The starting design is a nanobody that sits against an HPr family phosphocarrier protein from Entomospira, covering a helical patch and the edge of a neighboring strand. All structures here are computer models, so read every effect on binding as a prediction.

Target sequence: MVHEKVTIIDPIGLHARPTSILVNEAKKYESKMTIRYGEKEASLVAMLKVLALAVAEGAEVEISAEGSDEEDALKGVIAVMKSNNLI

Starting nanobody: QVKLQESGGGLVQPGGSLRLSCASSVPVSSMAVMGWYRQAPGKQRELVAGILRSGAIYYADSVKGRFTISRDDAKNTVFLQMNSLTTEDTAVYYCNAFLRTRGVDEDYWGQGTQVTVSS

The predicted pose of the binder on its target:
């Protein structure tokens, strides 16, 4: 398992558009990916559950990946978050 | 145990409309998310629409502008109004409820209702 903590800088937080970007990237990998926000977590392939986390601007979240491609999965998701100014 | 019952499916011509209902045995307002999913033959189940407890709504791009999700808390029912239907909308439609409470994260699914769009 690999993981990384990031801080959300999108002014609206993880609303529908940024969440769909994360979900679409996570689906490319074989690894199980999760996002944790405080005591709550969601699979990164479960769009509605990620939205239900209600992650706001400034929130710290932890992205985790576990599987055969876990390092590539984590790097890929972090890269799309950076390129879309989510972190 | 939460029970979900879909209704309103059927056969309709392209361009037509259908309204799906999902009746819940418990208050729909107690669910973190209520959602509609669909599965066409030979395809994976896909998200169609969702409504969060806050009232925020999500639609898949393929249905945006044509489908409307709504919630009636007094009737413990979630609806999916489907307009401008095409053959690509043919699928079994499933209602989903996601409960997140202290110590419990659970999904509940209905048995599904068939929607067939055929000329």

Numbering runs sequentially along each chain, without antibody conventions. The nanobody's Val33 (CDR1), Leu47 (framework), Leu52 and Tyr58 (CDR2) surround a hydrophobic patch formed by target Met47, Leu48 and Leu51. In CDR3, Phe98 lies against target Lys49, and Asp107 forms a salt bridge with it. Arg100 rests on target Lys40 and hydrogen-bonds to the backbone of target Glu41. Each mutant alters the working design, the best nanobody so far, and is compared with it.

Changing valine 33 to lysine, tyrosine 58 to phenylalanine and aspartate 107 to threonine is predicted to be very harmful. No reliable pose emerges. Plausibly, a charge fits poorly beside target Leu48, and threonine cannot replace the salt bridge to target Lys49.

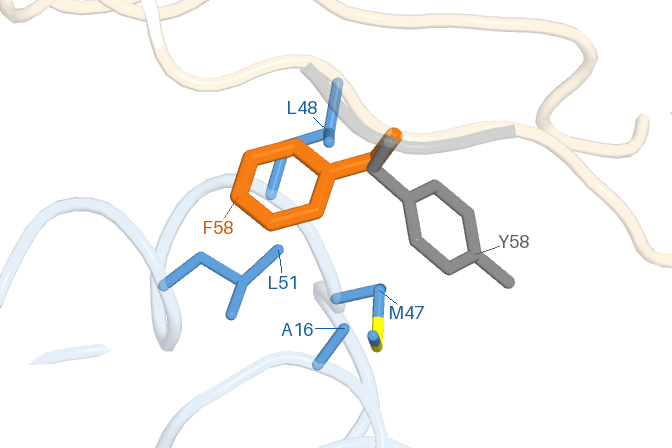
Tyrosine 58 to phenylalanine, overlaid on the earlier pose near target Met47, Leu48 and Leu51, with the old side chain gray, the new one orange and the target blue. Dashes in these pictures mark polar contacts in a single prediction; the text follows the consensus of the predictions, so the two can differ.

With glycine 50 to tyrosine, phenylalanine 98 to glutamine and arginine 100 to serine, predicted affinity falls sharply. The nanobody has no settled position. Gly50 in CDR2 only grazes target Leu48, but a ring there may not fit, while both CDR3 changes reduce the surface available for packing.

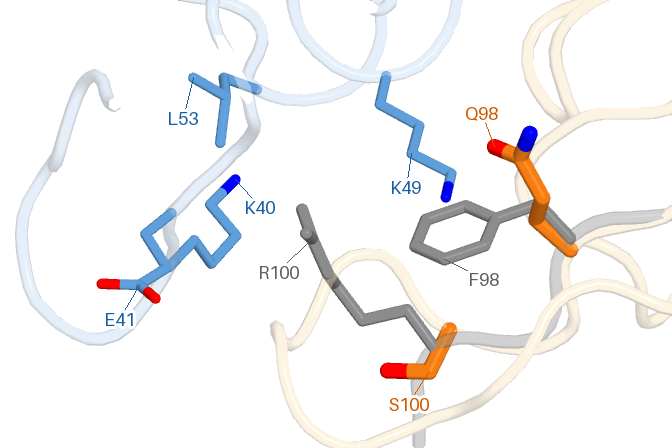
Phenylalanine 98 to glutamine and arginine 100 to serine, overlaid near target Lys40, Glu41 and Lys49.

A mutant combining valine 33 to tryptophan, glycine 50 to isoleucine and arginine 100 to glutamate badly underperforms in silico. Its placement is uncertain. Two bulkier residues may crowd target Leu48, and the new acid could repel target Glu41.

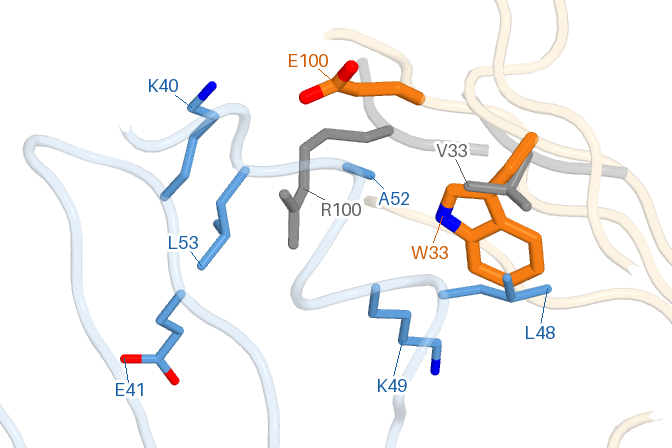
Valine 33 to tryptophan and arginine 100 to glutamate, overlaid near target Leu48 and Glu41.

Next come valine 33 to threonine, glycine 50 to aspartate, leucine 52 to asparagine and phenylalanine 98 to tyrosine, together predicted to be very harmful. No dependable complex forms. Polar groups facing target Leu48 and Leu51 would probably shed water without finding hydrogen-bond partners.

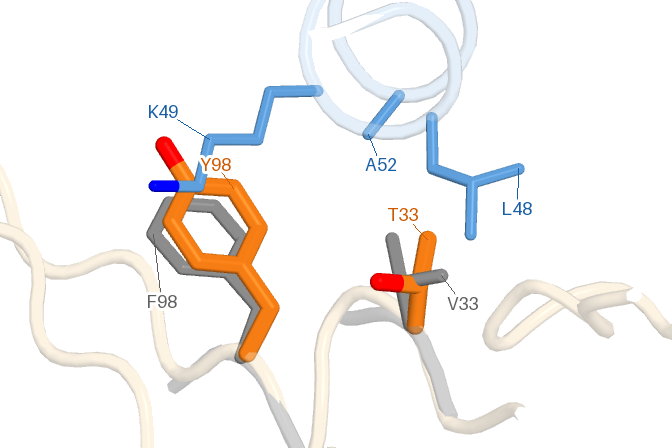
Phenylalanine 98 to tyrosine and valine 33 to threonine, overlaid near target Leu48, Lys49 and Ala52.

With valine 33 to isoleucine, alanine 56 to isoleucine, tyrosine 58 to histidine and arginine 100 to tryptophan, predicted affinity rises. Ile33 keeps target Leu48 and also reaches Lys49 and Ala52. Trp100 retains arginine's contacts and adds target Ala52 and Leu53, and the nanobody's Leu52 also meets that alanine. Meanwhile His58 loses target Leu51, the nanobody's Leu47 loses target Met47, and position 56 still has no lasting contact. Broader hydrophobic coverage is the likely benefit, though no mutation can be credited alone. This becomes the working design.

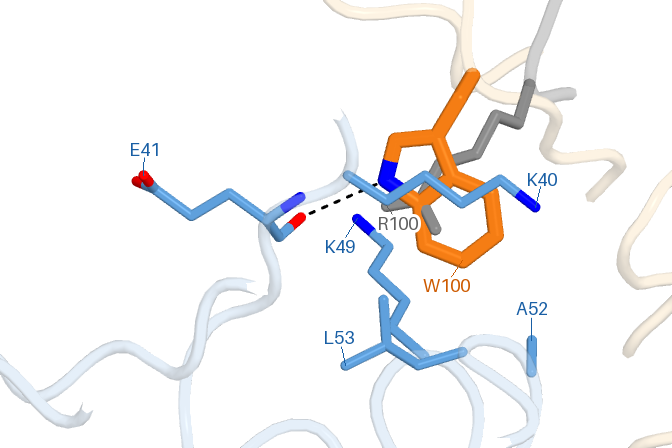
Arginine 100 to tryptophan among target Lys40, Glu41, Lys49, Ala52 and Leu53.

The combination of valine 28 to isoleucine, arginine 102 to glycine and valine 104 to phenylalanine outperforms in silico. None of these positions steadily touches the target before or after, but the nanobody's Asp105 gains a salt bridge to target Lys49. The effect may be indirect, through the shape of CDR3. All three mutations are carried forward.

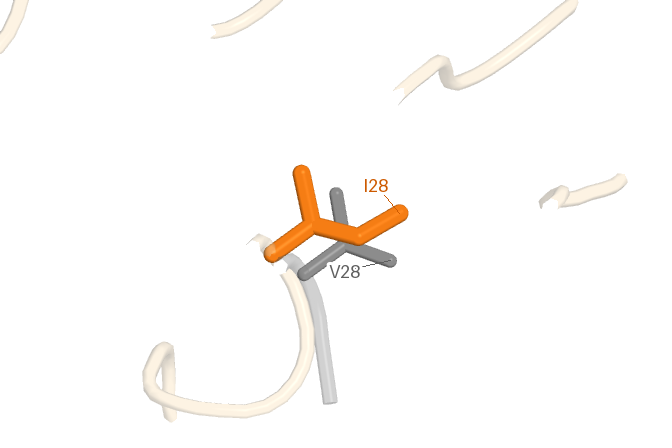
Valine 28 to isoleucine, with no target residue near enough to be drawn.

Predicted affinity falls steeply with glycine 50 to asparagine, phenylalanine 98 to tyrosine and glycine 103 to lysine. The pose becomes unreliable. Both glycines lie close to the target, Gly50 at Leu48 and Gly103 at Glu39, so added side chains may be hard to accommodate.

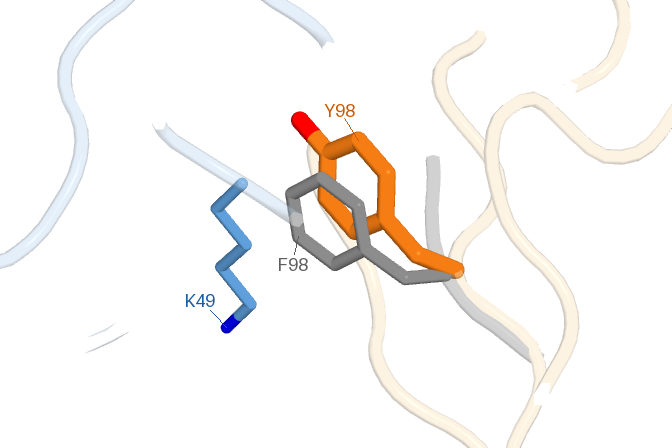
Phenylalanine 98 to tyrosine, overlaid beside target Lys49.

Isoleucine 33 to leucine, glycine 50 to aspartate, leucine 52 to isoleucine and glycine 103 to valine are jointly predicted to be very harmful. With no trustworthy pose, the cause is unclear. The isomer swaps preserve hydrophobicity, making an acid beside target Leu48 the more obvious suspect.

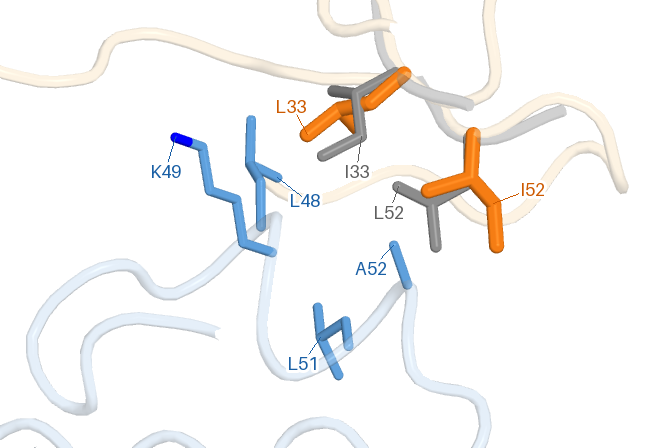
Isoleucine 33 to leucine and leucine 52 to isoleucine, overlaid near target Leu48, Leu51 and Ala52.

Pairing isoleucine 33 to lysine with tryptophan 100 to glutamate greatly underperforms in silico. The nanobody finds no clear seat. The original residues cover target Leu48, Ala52 and Leu53 between them, a nonpolar surface that charges presumably suit poorly.

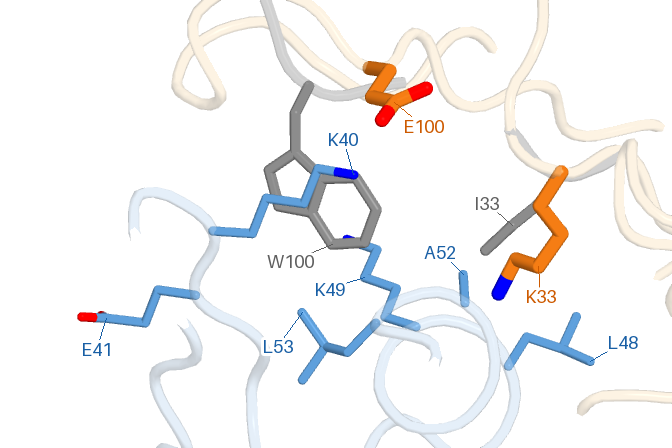
Isoleucine 33 to lysine and tryptophan 100 to glutamate, overlaid near target Leu48, Ala52 and Leu53.

With phenylalanine 98 to leucine and aspartate 105 to asparagine, predicted affinity falls a long way. Leu98 still lies against target Lys49, while Asn105 trades the salt bridge for a hydrogen bond to the target's Glu41 backbone. Trp100 loses its own bond there, and the nanobody's Leu47 regains target Met47. These exchanges do not clearly explain so large a drop, though leucine may cover the lysine less well than a ring.

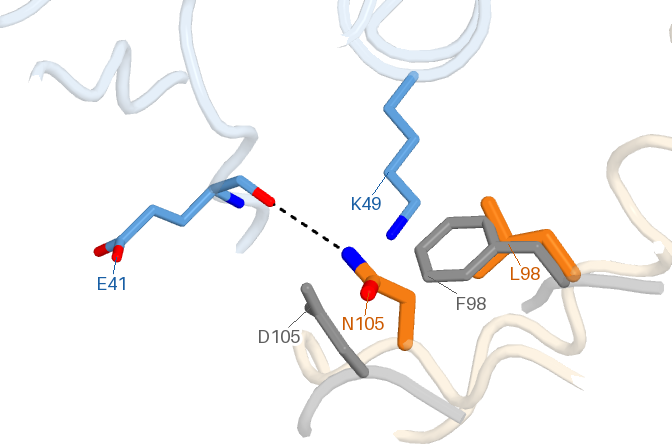
Aspartate 105 to asparagine and phenylalanine 98 to leucine near target Glu41 and Lys49.

Histidine 58 to tyrosine, tryptophan 100 to glutamine, glycine 103 to tyrosine and aspartate 105 to glutamate together underperform heavily in silico. Tyr58 touches target Met47, Leu48 and Leu51, just as His58 does by this stage. CDR3 fares differently: Gln100 and Tyr103 hold no stable contact, and Glu105 gives up the salt bridge and merely brushes target Glu41. Losing tryptophan's broad packing probably contributes.

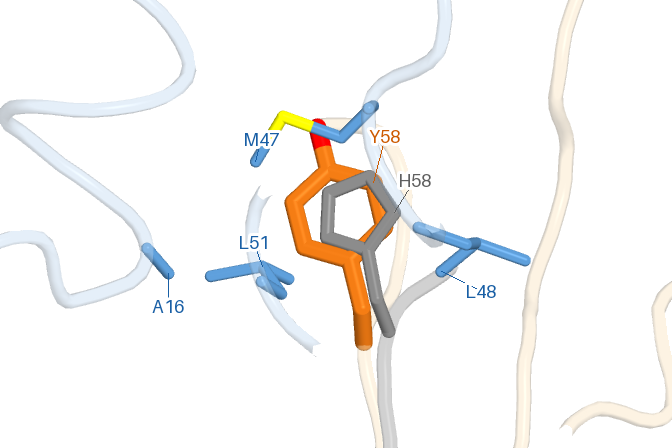
Histidine 58 to tyrosine near target Ala16, Met47, Leu48 and Leu51.

Combining glycine 50 to leucine, histidine 58 to asparagine, phenylalanine 98 to valine and glycine 103 to asparagine is predicted to be very harmful. The binding mode is unresolved. Rings that cover the target's hydrophobic patch and Lys49 are gone, and even a nonpolar side chain at position 50 may be too large.

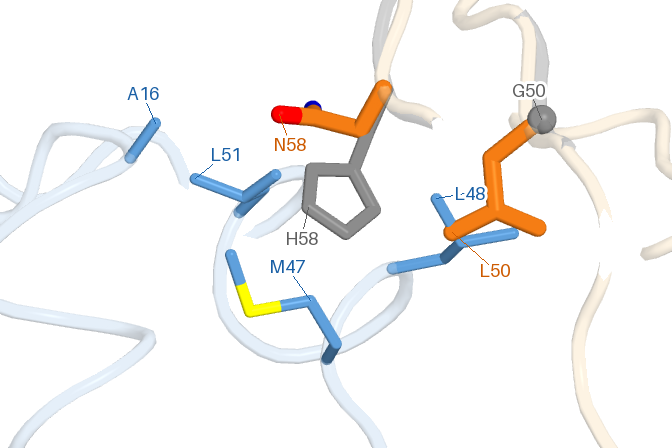
Histidine 58 to asparagine and glycine 50 to leucine, overlaid near target Met47, Leu48 and Leu51.

For isoleucine 33 to threonine, glycine 50 to aspartate and aspartate 105 to tyrosine, predicted affinity falls markedly. No convincing pose appears. The surface facing target Leu48 again becomes more polar, a likely liability, and tyrosine cannot form the salt bridge to target Lys49.

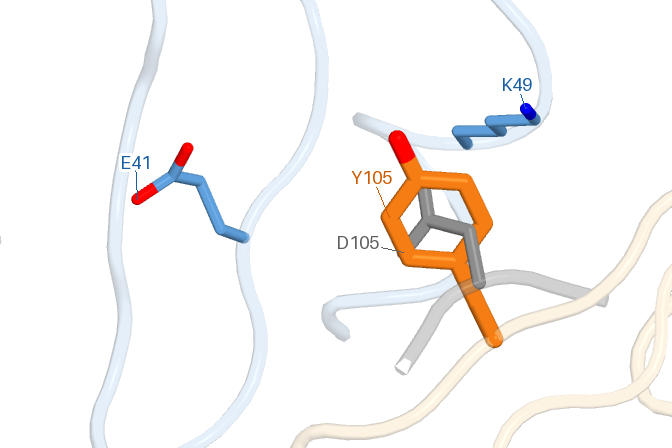
Aspartate 105 to tyrosine, overlaid near target Glu41 and Lys49.

Alanine 32 to aspartate with aspartate 105 to glycine is predicted to be helpful. Position 32 stays off the interface, and Gly105 gives up the salt bridge. However, Gly103 now forms backbone-to-backbone hydrogen bonds with target Glu39 and Glu41, and Trp100 packs against Glu41 instead of bonding to its backbone. Glycine's flexibility may let CDR3 settle along the target's strand, although Asp32 could also contribute. This is the new working design.

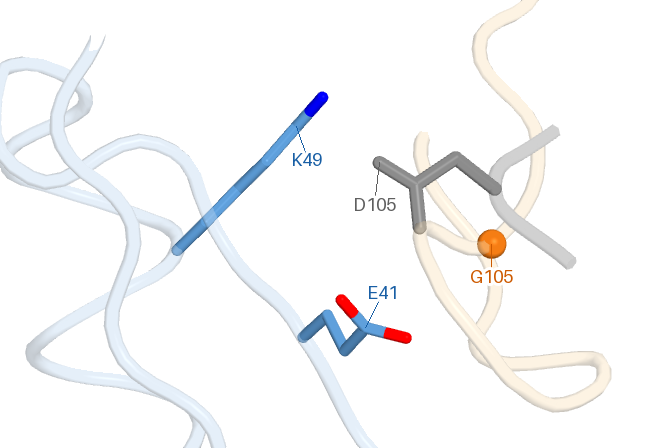
Aspartate 105 to glycine near target Glu41 and Lys49.

A mutant with isoleucine 33 to tyrosine, glycine 50 to leucine, histidine 58 to valine and aspartate 107 to tryptophan strongly underperforms in silico. Its position cannot be pinned down. Added bulk may crowd target Leu48, and the remaining acidic partner of target Lys49 is removed.

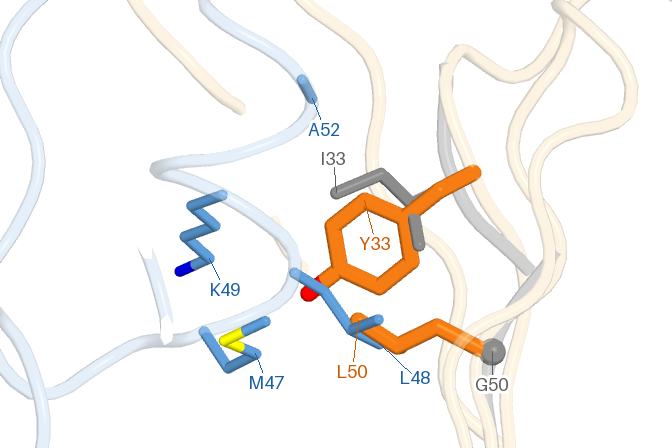
Isoleucine 33 to tyrosine and glycine 50 to leucine, overlaid near target Leu48, Lys49 and Ala52.

With phenylalanine 98 to glutamine, glycine 103 to lysine and phenylalanine 104 to valine, predicted affinity falls considerably. Gln98 scarcely reaches target Lys49. Phe104, by now resting on target Thr34, Glu41 and Ala42, gives way to a valine that keeps only Glu41. Lys103 gains packing and a salt bridge with target Glu41 but loses the backbone bond to Glu39. Trp100 reverts to hydrogen bonding with target Glu41 and also touches Lys49. The new charge pair apparently cannot offset what is lost.

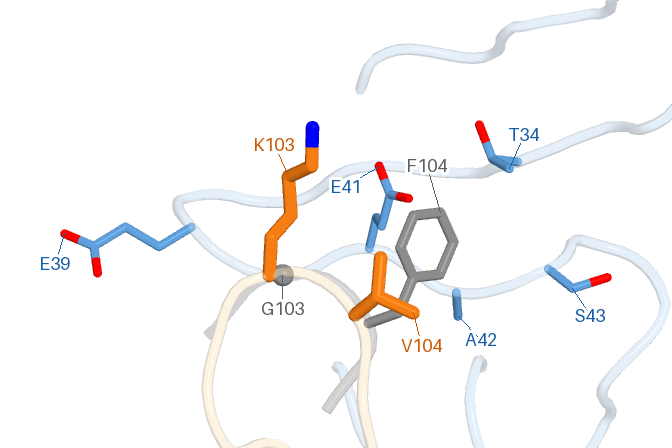
Glycine 103 to lysine and phenylalanine 104 to valine near target Thr34, Glu39, Glu41 and Ala42.

The best design overall carries Ile28, Asp32, Ile33, Ile56, His58, Trp100, Gly102, Phe104 and Gly105. It far outperforms the start in silico, with a confidently modeled interface.

Final nanobody: QVKLQESGGGLVQPGGSLRLSCASSVPISSMDIMGWYRQAPGKQRELVAGILRSGIIHYADSVKGRFTISRDDAKNTVFLQMNSLTTEDTAVYYCNAFLWTGGFGEDYWGQGTQVTVSS

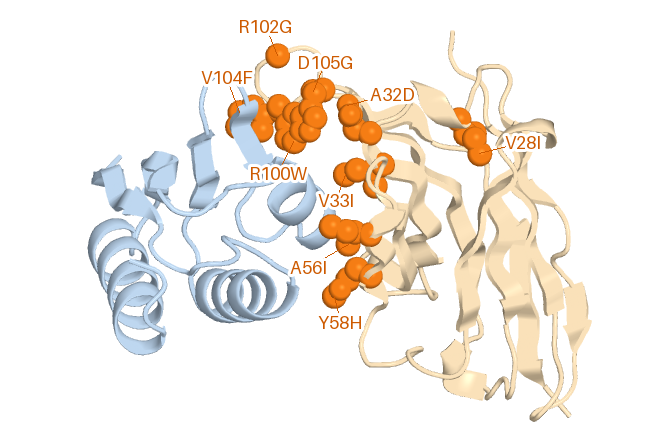
The final complex, with the target pale blue, the nanobody pale orange and side chains that differ from the start as orange spheres.

For this target, the predictions favor close-fitting nonpolar coverage of the helical patch from Met47 to Leu53, supplied by the nanobody's Ile33, Leu47 and Leu52, with a ring at position 58. Target Lys49 is best served by Phe98 and Asp107. Along the strand, the models favor large aromatics at binder positions 100 and 104 and a glycine-rich CDR3 whose Gly103 pairs with the target's backbone.

They disfavor charged or bulky residues at binder position 33, loss of the CDR3 aromatics, and salt bridges gained at the expense of packing. Every mutant that replaces Gly50 loses a reliable pose, so glycine looks safest there. Because mutations always come in groups, each of these preferences remains an inference.